Designing a minibinder for PTS fructose transporter subunit IIA

A leucine stands out from one helix of our target, with an isoleucine about a turn away on either side. The protein is PTS fructose transporter subunit IIA from an unclassified Elusimicrobiota bacterium, possibly just one domain of it. None of these binders has been made or tested, and every structure and binding effect is a prediction.

Here is the target: MKILDFLAESCVLTELEGKTKKAVVTELVEVLAKKKSQLKNVDKVVEAIMKRESTGSTGIGQGVAIPHAKSEDVTRIVASLGISKAGIDFDSLDGEPVYIIFLMVAPPESISEHLQAIAKISRLLKDKFFRQSLRDAQTPSDIIKIIKEEDEL

And here is our starting minibinder, the first lead: QSEDAPLTPREREVLGLFAKYGLGPHINSSMSIKEKREIYLAVKEIAELEGVSPEEAIRRYAAQ

Here is the predicted structure of the unmutated complex.
């Protein structure tokens, strides 16, 4: 599978405005909902993601979070990616701020593909140079190029 | 290892936990061995990244 099968350039934010976990999750779900064919009910999807977060933060350390949920509101896996210049308190496992938030929403019937996508993006984001490239990117197009090159390995 | 090899006892044990958390209808006998193994490997990797057991990773995923 390829990460760019789920992540459109229009769903990349190089500078998140939100200052809290819920605010950045909301911001990233709203970007998906700009195309009604992707997602319609922002509040329902945000609530699903926050419920998942309550069982254990997806802030997996080293400035990365991978918030996700299952929702009937999508017909296929969709993703959005945001960069926070200032950092967000995400209750991360290492106690540090999060700068890279990769959000995913999947239909309940897409368990296999969704779990594989979570594992894959988490594995890519272990690479310090990949994380730095994402944080230094100036445009959504630059981020798409960086992901494409890293995902070709 | 062959992608079509029968599921190991550990693989079956972990995949069986999906039913415990209400995900049983989405992990079913019509899935190929290859797809089931891919799910197992993904759960194992997520569990390692989160520093939890495979069961806890499945429990967290099952929450909305």
């Amino acid at each position: 599978m390829k990460i760019l099968d789920f992540l459109a350039e229009s769903c990349v934010l190089t500078e998140l405005e939100g200052k809290t976990k819920k605010a950045v999750v909301t911001e990233l779900v709203e970007v998906l909902a700009k195309k009604k064919s992707q997602l319609k009910n922002v509040d329902k999807v945000v609530e699903a993601i926050m419920k998942r977060e309550s069982t254990g933060s997806t802030g997996i350390g080293q400035g990365v979070a991978i918030p996700h949920a299952k929702s009937e509101d999508v017909t296929r896996i969709v993703a959005s990616l945001g960069i926070s210049k200032a950092g967000i308190d995400f209750d991360s496992l290492d106690g540090e701020p999060v700068y890279i938030i990769f959000l995913m929403v999947a239909p309940p019937e897409s368990i296999s593909e969704h779990l594989q996508a979570i594992a894959k993006i988490s594995r890519l984001l272990k690479d310090k140079f990949f994380r730095q490239s994402l944080r230094d990117a100036q445009t959504p197009s630059d981020i798409i190029k960086i992901i494409k090159e890293e995902d070709e390995l | 290892q062959s992608e079509d090899a029968p599921l190991t006892p550990r693989e079956r044990e972990v995949l069986g936990l999906f039913a415990k958390y209400g995900l049983g209808p989405h992990i079913n006998s019509s899935m190929s061995i290859k797809e089931k193994r891919e799910i197992y490997l993904a759960v194992k990797e997520i569990a390692e990244l989160e520093g939890v057991s495979p069961e806890e990773a499945i429990r967290r995923y099952a929450a909305q």

That leucine is the target's Leu115, between Ile111 and Ile118. The binder lays its second helix along this stretch, while its third reaches toward the target's Arg52, His68 and Lys70.

We begin with Ala42Leu, Ile46Val and Glu50Asp. The binder's Ala42 and Ile46 both rest on target Leu115, and Glu50 forms a salt bridge with target Arg52. Against the current lead, this variant loses heavily on predicted affinity. Val46 no longer reaches Leu115, nor does the binder's Phe18, and the salt bridge disappears. Shorter side chains may be responsible, though we cannot separate the substitutions.

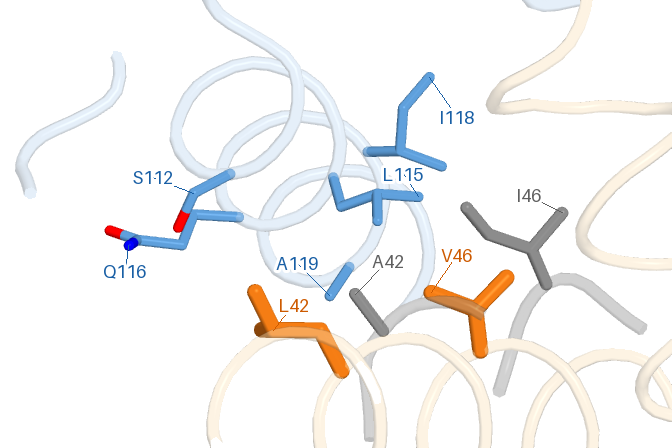
Ala42Leu and Ile46Val near target Leu115, Gln116 and Ile118, with old side chains gray, new ones orange and target residues blue. These views use one predicted model apiece and draw its polar contacts as dashes; a bond that most other predictions lack is treated as absent in the text.

Next come His26Met, at a loop residue touching the target's Glu109 and Ile111, and Leu49Glu, at a helix residue against its Ser122 and Lys126. The pair sharply reduces predicted affinity. Met26 keeps only Ile111, and Glu49 trades its packing for a salt bridge with Lys126. An exposed charge pair may be poor compensation for nonpolar contact.

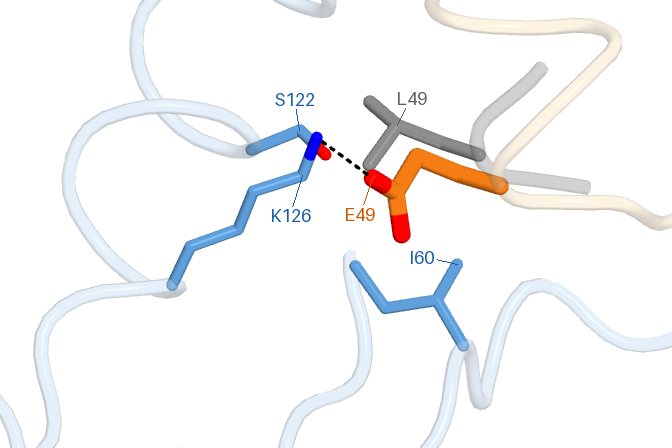
Leu49Glu near target Ser122 and Lys126.

Now take His26Lys and Ala42Val, at positions we have met, with Ala62Asp, where the binder's backbone hydrogen-bonds to target Lys70. This variant is predicted to bind much less tightly than the current lead. Yet Lys26 adds target Pro108, Val42 keeps its partners, and Asp62 gains a salt bridge with Lys70. Binder Glu45 loses some packing on target Arg123, but the contacts hardly explain the drop.

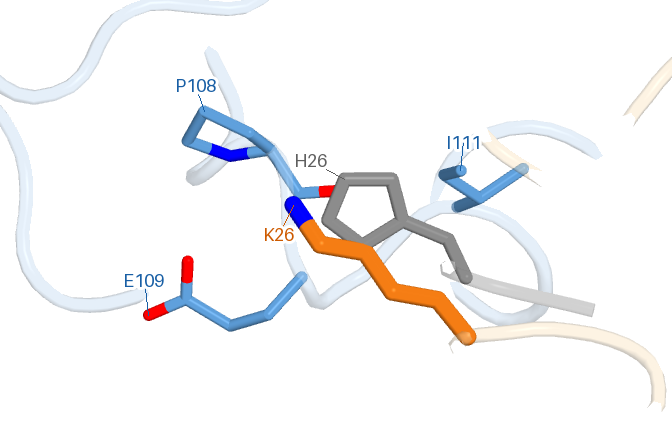
His26Lys near target Pro108, Glu109 and Ile111.

Ile39Lys changes a second-helix residue that sits against the target's Ser112. For predicted binding, it is severely detrimental. No reliable bound arrangement emerges, so we can only suspect that a charge is unwelcome here.

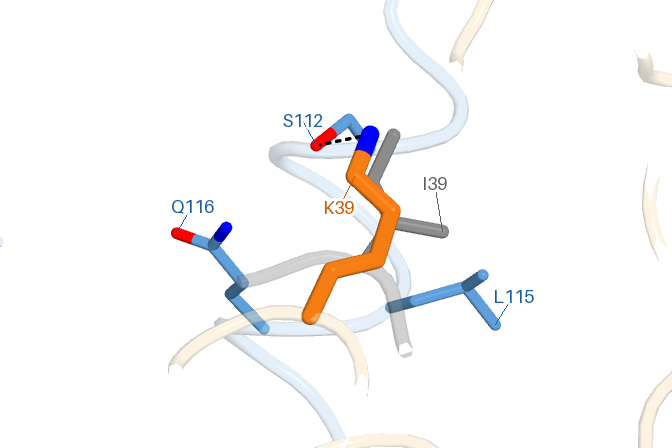
Ile39Lys with target Ser112, Leu115 and Gln116.

Next door, Glu38Ser shortens a side chain lying on the target's Gln116. The variant roughly ties on predicted affinity, and we keep the current lead. Serine only grazes Gln116, suggesting that this contact contributes little.

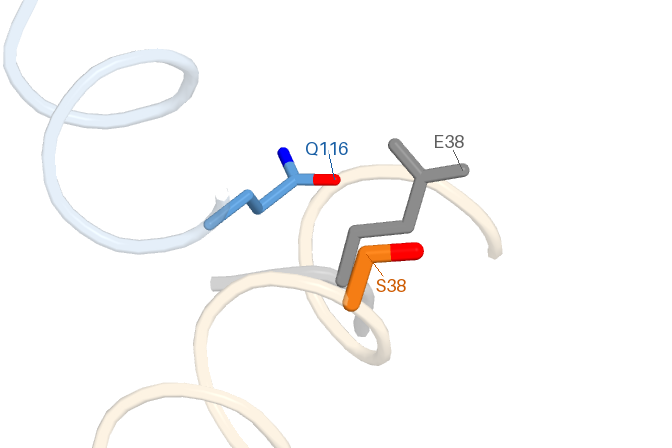
Glu38Ser beside target Gln116.

Phe18Trp enlarges the first-helix ring that touches target Leu115. The substitution greatly reduces predicted affinity. Tryptophan keeps Leu115 and adds Ile111, so the contacts offer no explanation; perhaps the larger ring fits poorly within the binder.

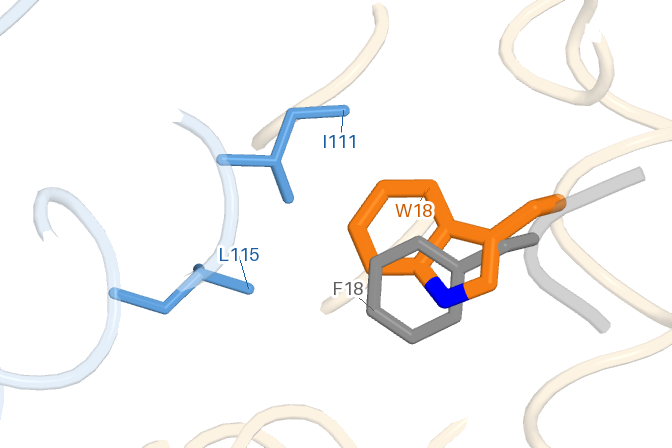
Phe18Trp near target Ile111 and Leu115.

The following trial pairs Ala42Asn, over the target's Leu115 and Gln116, with Arg59Lys, at a residue brushing its Thr55. The variant is modelled to bind less tightly than the current lead. Asn42 extends to target Ala119, binder Glu45 loses its packing on Ala119 and Arg123, and Lys59 makes no lasting contact. Asparagine may be crowding Glu45.

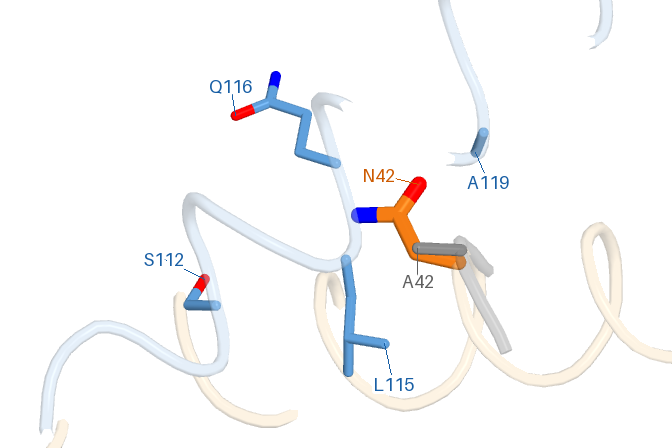
Ala42Asn near target Leu115, Gln116 and Ala119.

In the third helix we try Arg60His and Ala62Val. The binder's Arg60 lies along target Arg52 and Thr55, and Ala62 bonds to Lys70 through its backbone. The computed effect on binding is strongly detrimental. Val62 keeps that bond, but His60 scarcely reaches either partner, and binder Tyr61 leaves target Ile118. Histidine may be too short.

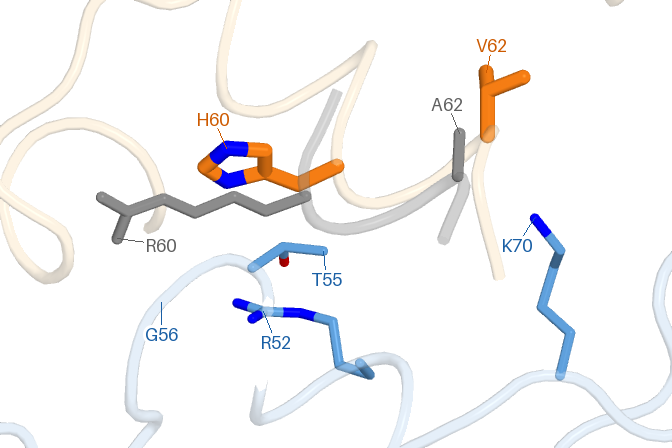
Arg60His and Ala62Val near target Arg52, Thr55 and Lys70.

Moving to the binder's loops, we have Pro25Lys, His26Leu and Val52Ile. Of the old residues, only His26 touches the target steadily, at Glu109 and Ile111. This variant wins on predicted affinity, and all three substitutions enter the current lead. Leu26 keeps both partners, while the other two still make no steady contact. Elsewhere, binder Leu49 gains target Arg123, and Glu50 loses its salt bridge. Leucine plausibly suits the nonpolar Ile111, but the credit belongs to the set.

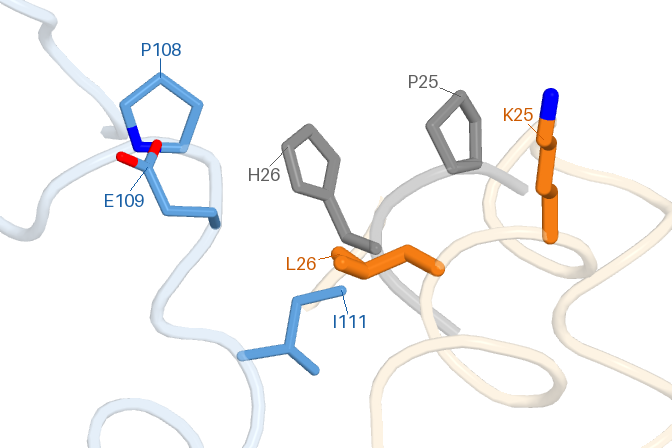
His26Leu and Pro25Lys near target Pro108, Glu109 and Ile111.

Then comes Glu50Trp, at the end of the second helix, where the glutamate now only skims the target's Ile60 and Ser122. The substitution enhances predicted affinity and is carried forward. Tryptophan settles against target Thr58, Ile60 and Ile66 and hydrogen-bonds to Ser122. Its broad ring probably covers a largely nonpolar patch that glutamate leaves unused, with the ring nitrogen available for the serine.

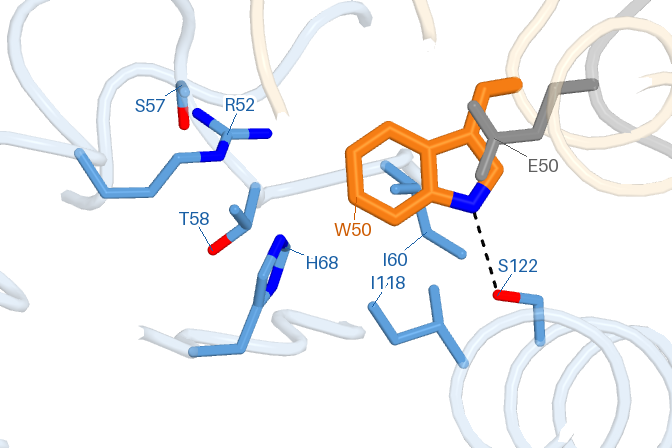
Glu50Trp among target Thr58, Ile60 and Ser122.

Consider Glu35Asp with Tyr61Ser. Glu35 touches target Ser112, while Tyr61 nestles among target Lys70, Ile111, His114, Leu115 and Ile118 and hydrogen-bonds to His114. The variant is expected to bind far less tightly than the current lead. Asp35 loses contact, and Ser61 offers only backbone hydrogen bonds. Removing the ring's packing is the likeliest cause.

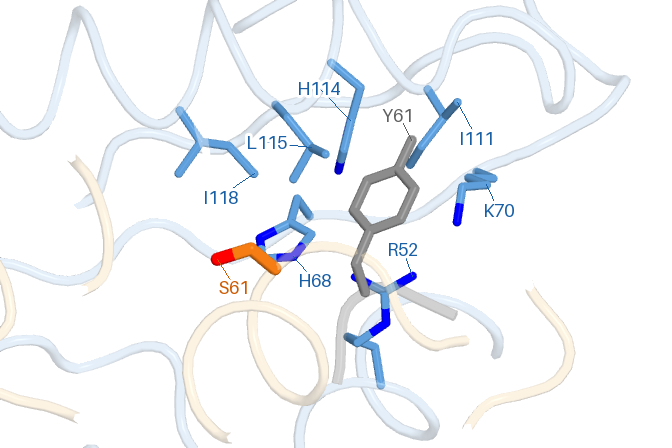
Tyr61Ser near target Lys70, Ile111, His114 and Leu115.

Arg12Lys and Ala57Phe alter the first and third helices, at positions with no steady target contact. For predicted binding, the pair is beneficial, and both join the current lead. Lys12 stays clear of the target, while Phe57 lands on its Leu115. Extra cover for that leucine is a plausible reason, although phenylalanine is never tried alone.

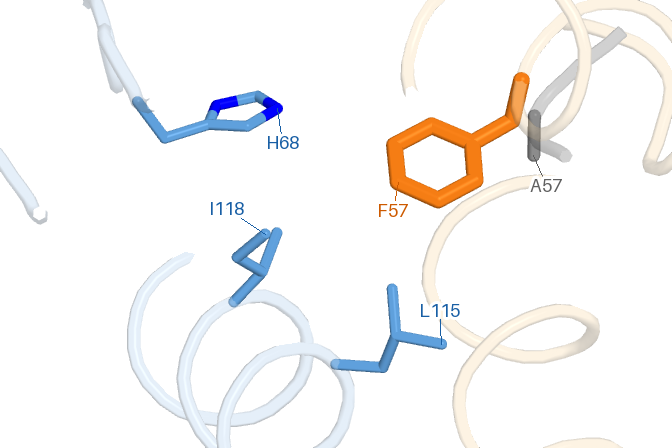
Ala57Phe near target His68, Leu115 and Ile118.

Now we combine Ala42Tyr, Phe57Ile and Tyr61Pro, all at residues touching target Leu115. Against the current lead, the variant loses by a wide margin on predicted affinity. Tyr42 gains a hydrogen bond to target Gln116, but Ile57 loses contact and Pro61 merely brushes target Arg52. Two rings have left the leucine, and proline may also disturb the helix.

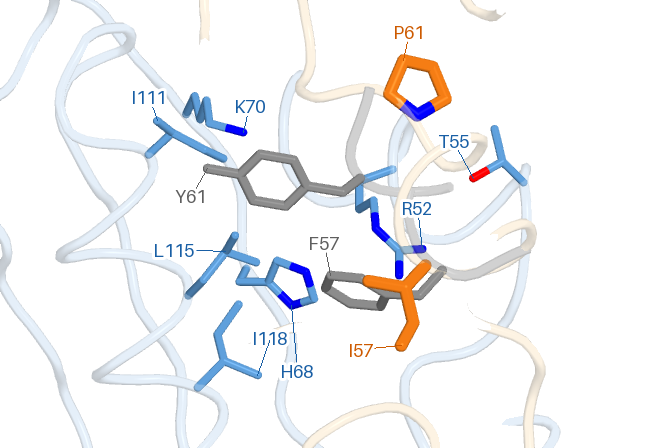
Tyr61Pro and Phe57Ile near target Arg52, Lys70 and Leu115.

Ala62Ile changes a residue that now hardly meets the target's Lys70. The substitution cuts predicted affinity steeply. Isoleucine makes no better contact, and binder Gln64 rearranges, losing its backbone-to-backbone bond with Lys70 while gaining other contacts. A branched side chain may unsettle the end of the helix.

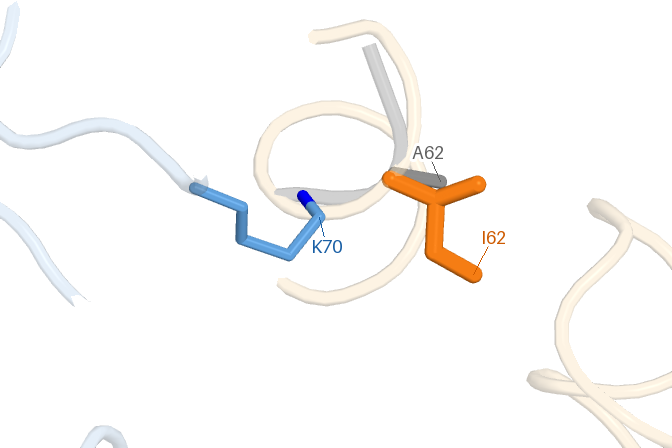
Ala62Ile beside target Lys70.

Another trial brings Glu35Tyr, at target Ser112, Ala42Asn, at Leu115 and Gln116, and Arg60Lys, at Thr55 and Gly56. This variant is predicted to bind less tightly than the current lead. Tyr35 loses contact, Asn42 again reaches Ala119, and Lys60 adds target Arg52. Binder Arg59 and Gln64 lose hydrogen bonds to the target's backbone, but no single cause stands out.

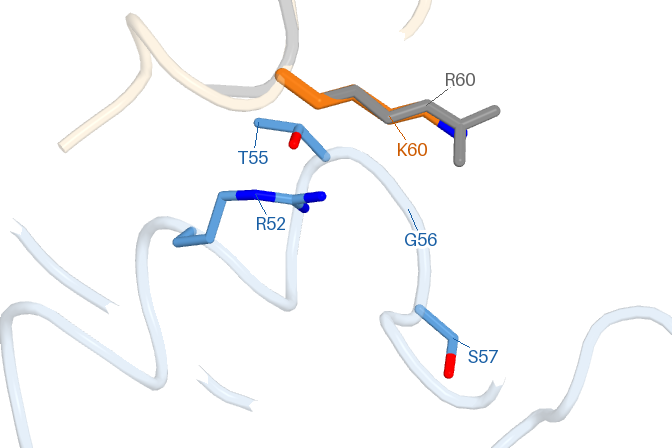
Arg60Lys near target Arg52, Thr55 and Gly56.

Val43Lys replaces a second-helix residue that only lightly touches target Leu115. The computed effect on binding is highly detrimental. No dependable complex is predicted, possibly because lysine brings a charge into the nonpolar packing around that leucine.

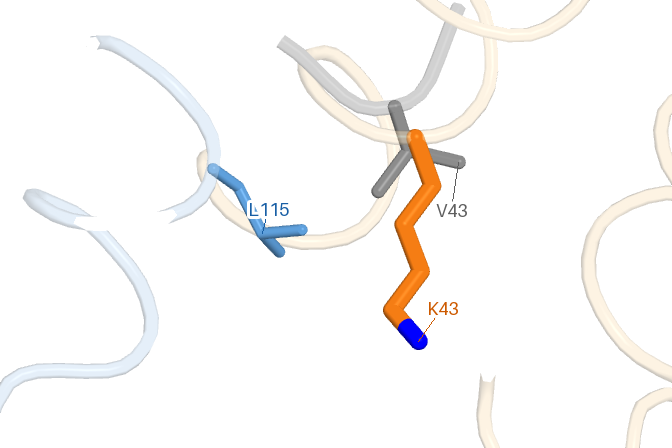
Val43Lys with target Leu115.

Now take Glu35Ser and Ile39Phe, both at target Ser112, with Trp50Thr, at its Thr58, Ile60 and Ser122. The variant falls far behind the current lead on predicted affinity. Ser35 loses contact, Phe39 adds Leu115 as binder Ile46 leaves it, and Thr50 keeps only Ile60. Giving up the tryptophan probably matters, given its earlier effect alone.

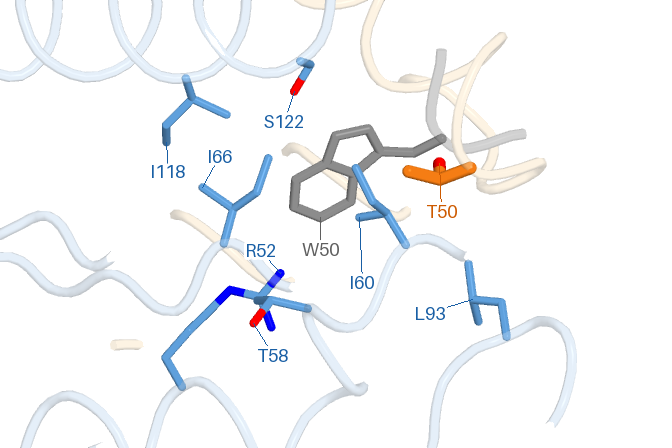
Trp50Thr near target Thr58, Ile60 and Ser122.

That leaves our best design, carrying Arg12Lys, Pro25Lys, His26Leu, Glu50Trp, Val52Ile and Ala57Phe. It is predicted to bind far better than the start, with a confidently modelled interface: QSEDAPLTPREKEVLGLFAKYGLGKLINSSMSIKEKREIYLAVKEIAELWGISPEEFIRRYAAQ

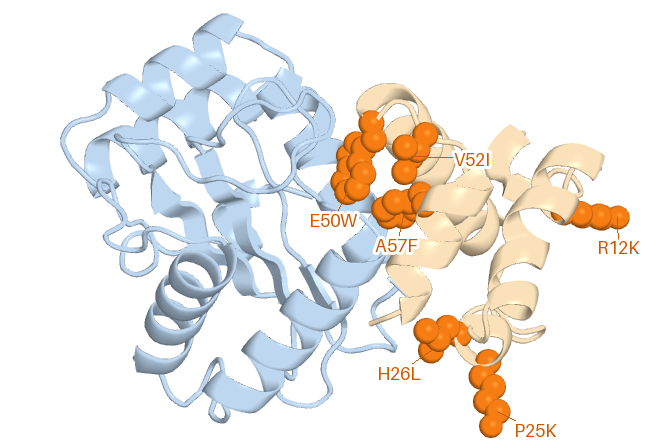
The final complex, with the target pale blue, the binder pale orange and side chains that differ from the start as orange spheres.

So what does this target want? The predictions favor nonpolar cover for its Ile111, Leu115 and Ile118, supplied by the binder's Phe18, Leu26, Ile46, Phe57 and Tyr61, with the tyrosine also hydrogen-bonding to target His114. They favor tryptophan at binder position 50, against target Thr58, Ile60 and Ser122, the one gain traced to a single substitution. Along the edges, they favor keeping the binder's Leu49 against target Lys126, Glu45 paired with target Arg123, and the long Arg60 beside target Thr55, though none of these is tested alone.

Binder position 38 tolerates serine, while positions 42 and 62 appear best left as alanine, with the evidence at 42 coming only from combinations. The predictions argue against lysine at 39 or 43, tryptophan at 18, and stripping the rings from 50, 57 or 61. And an added salt bridge is no guarantee of better predicted binding.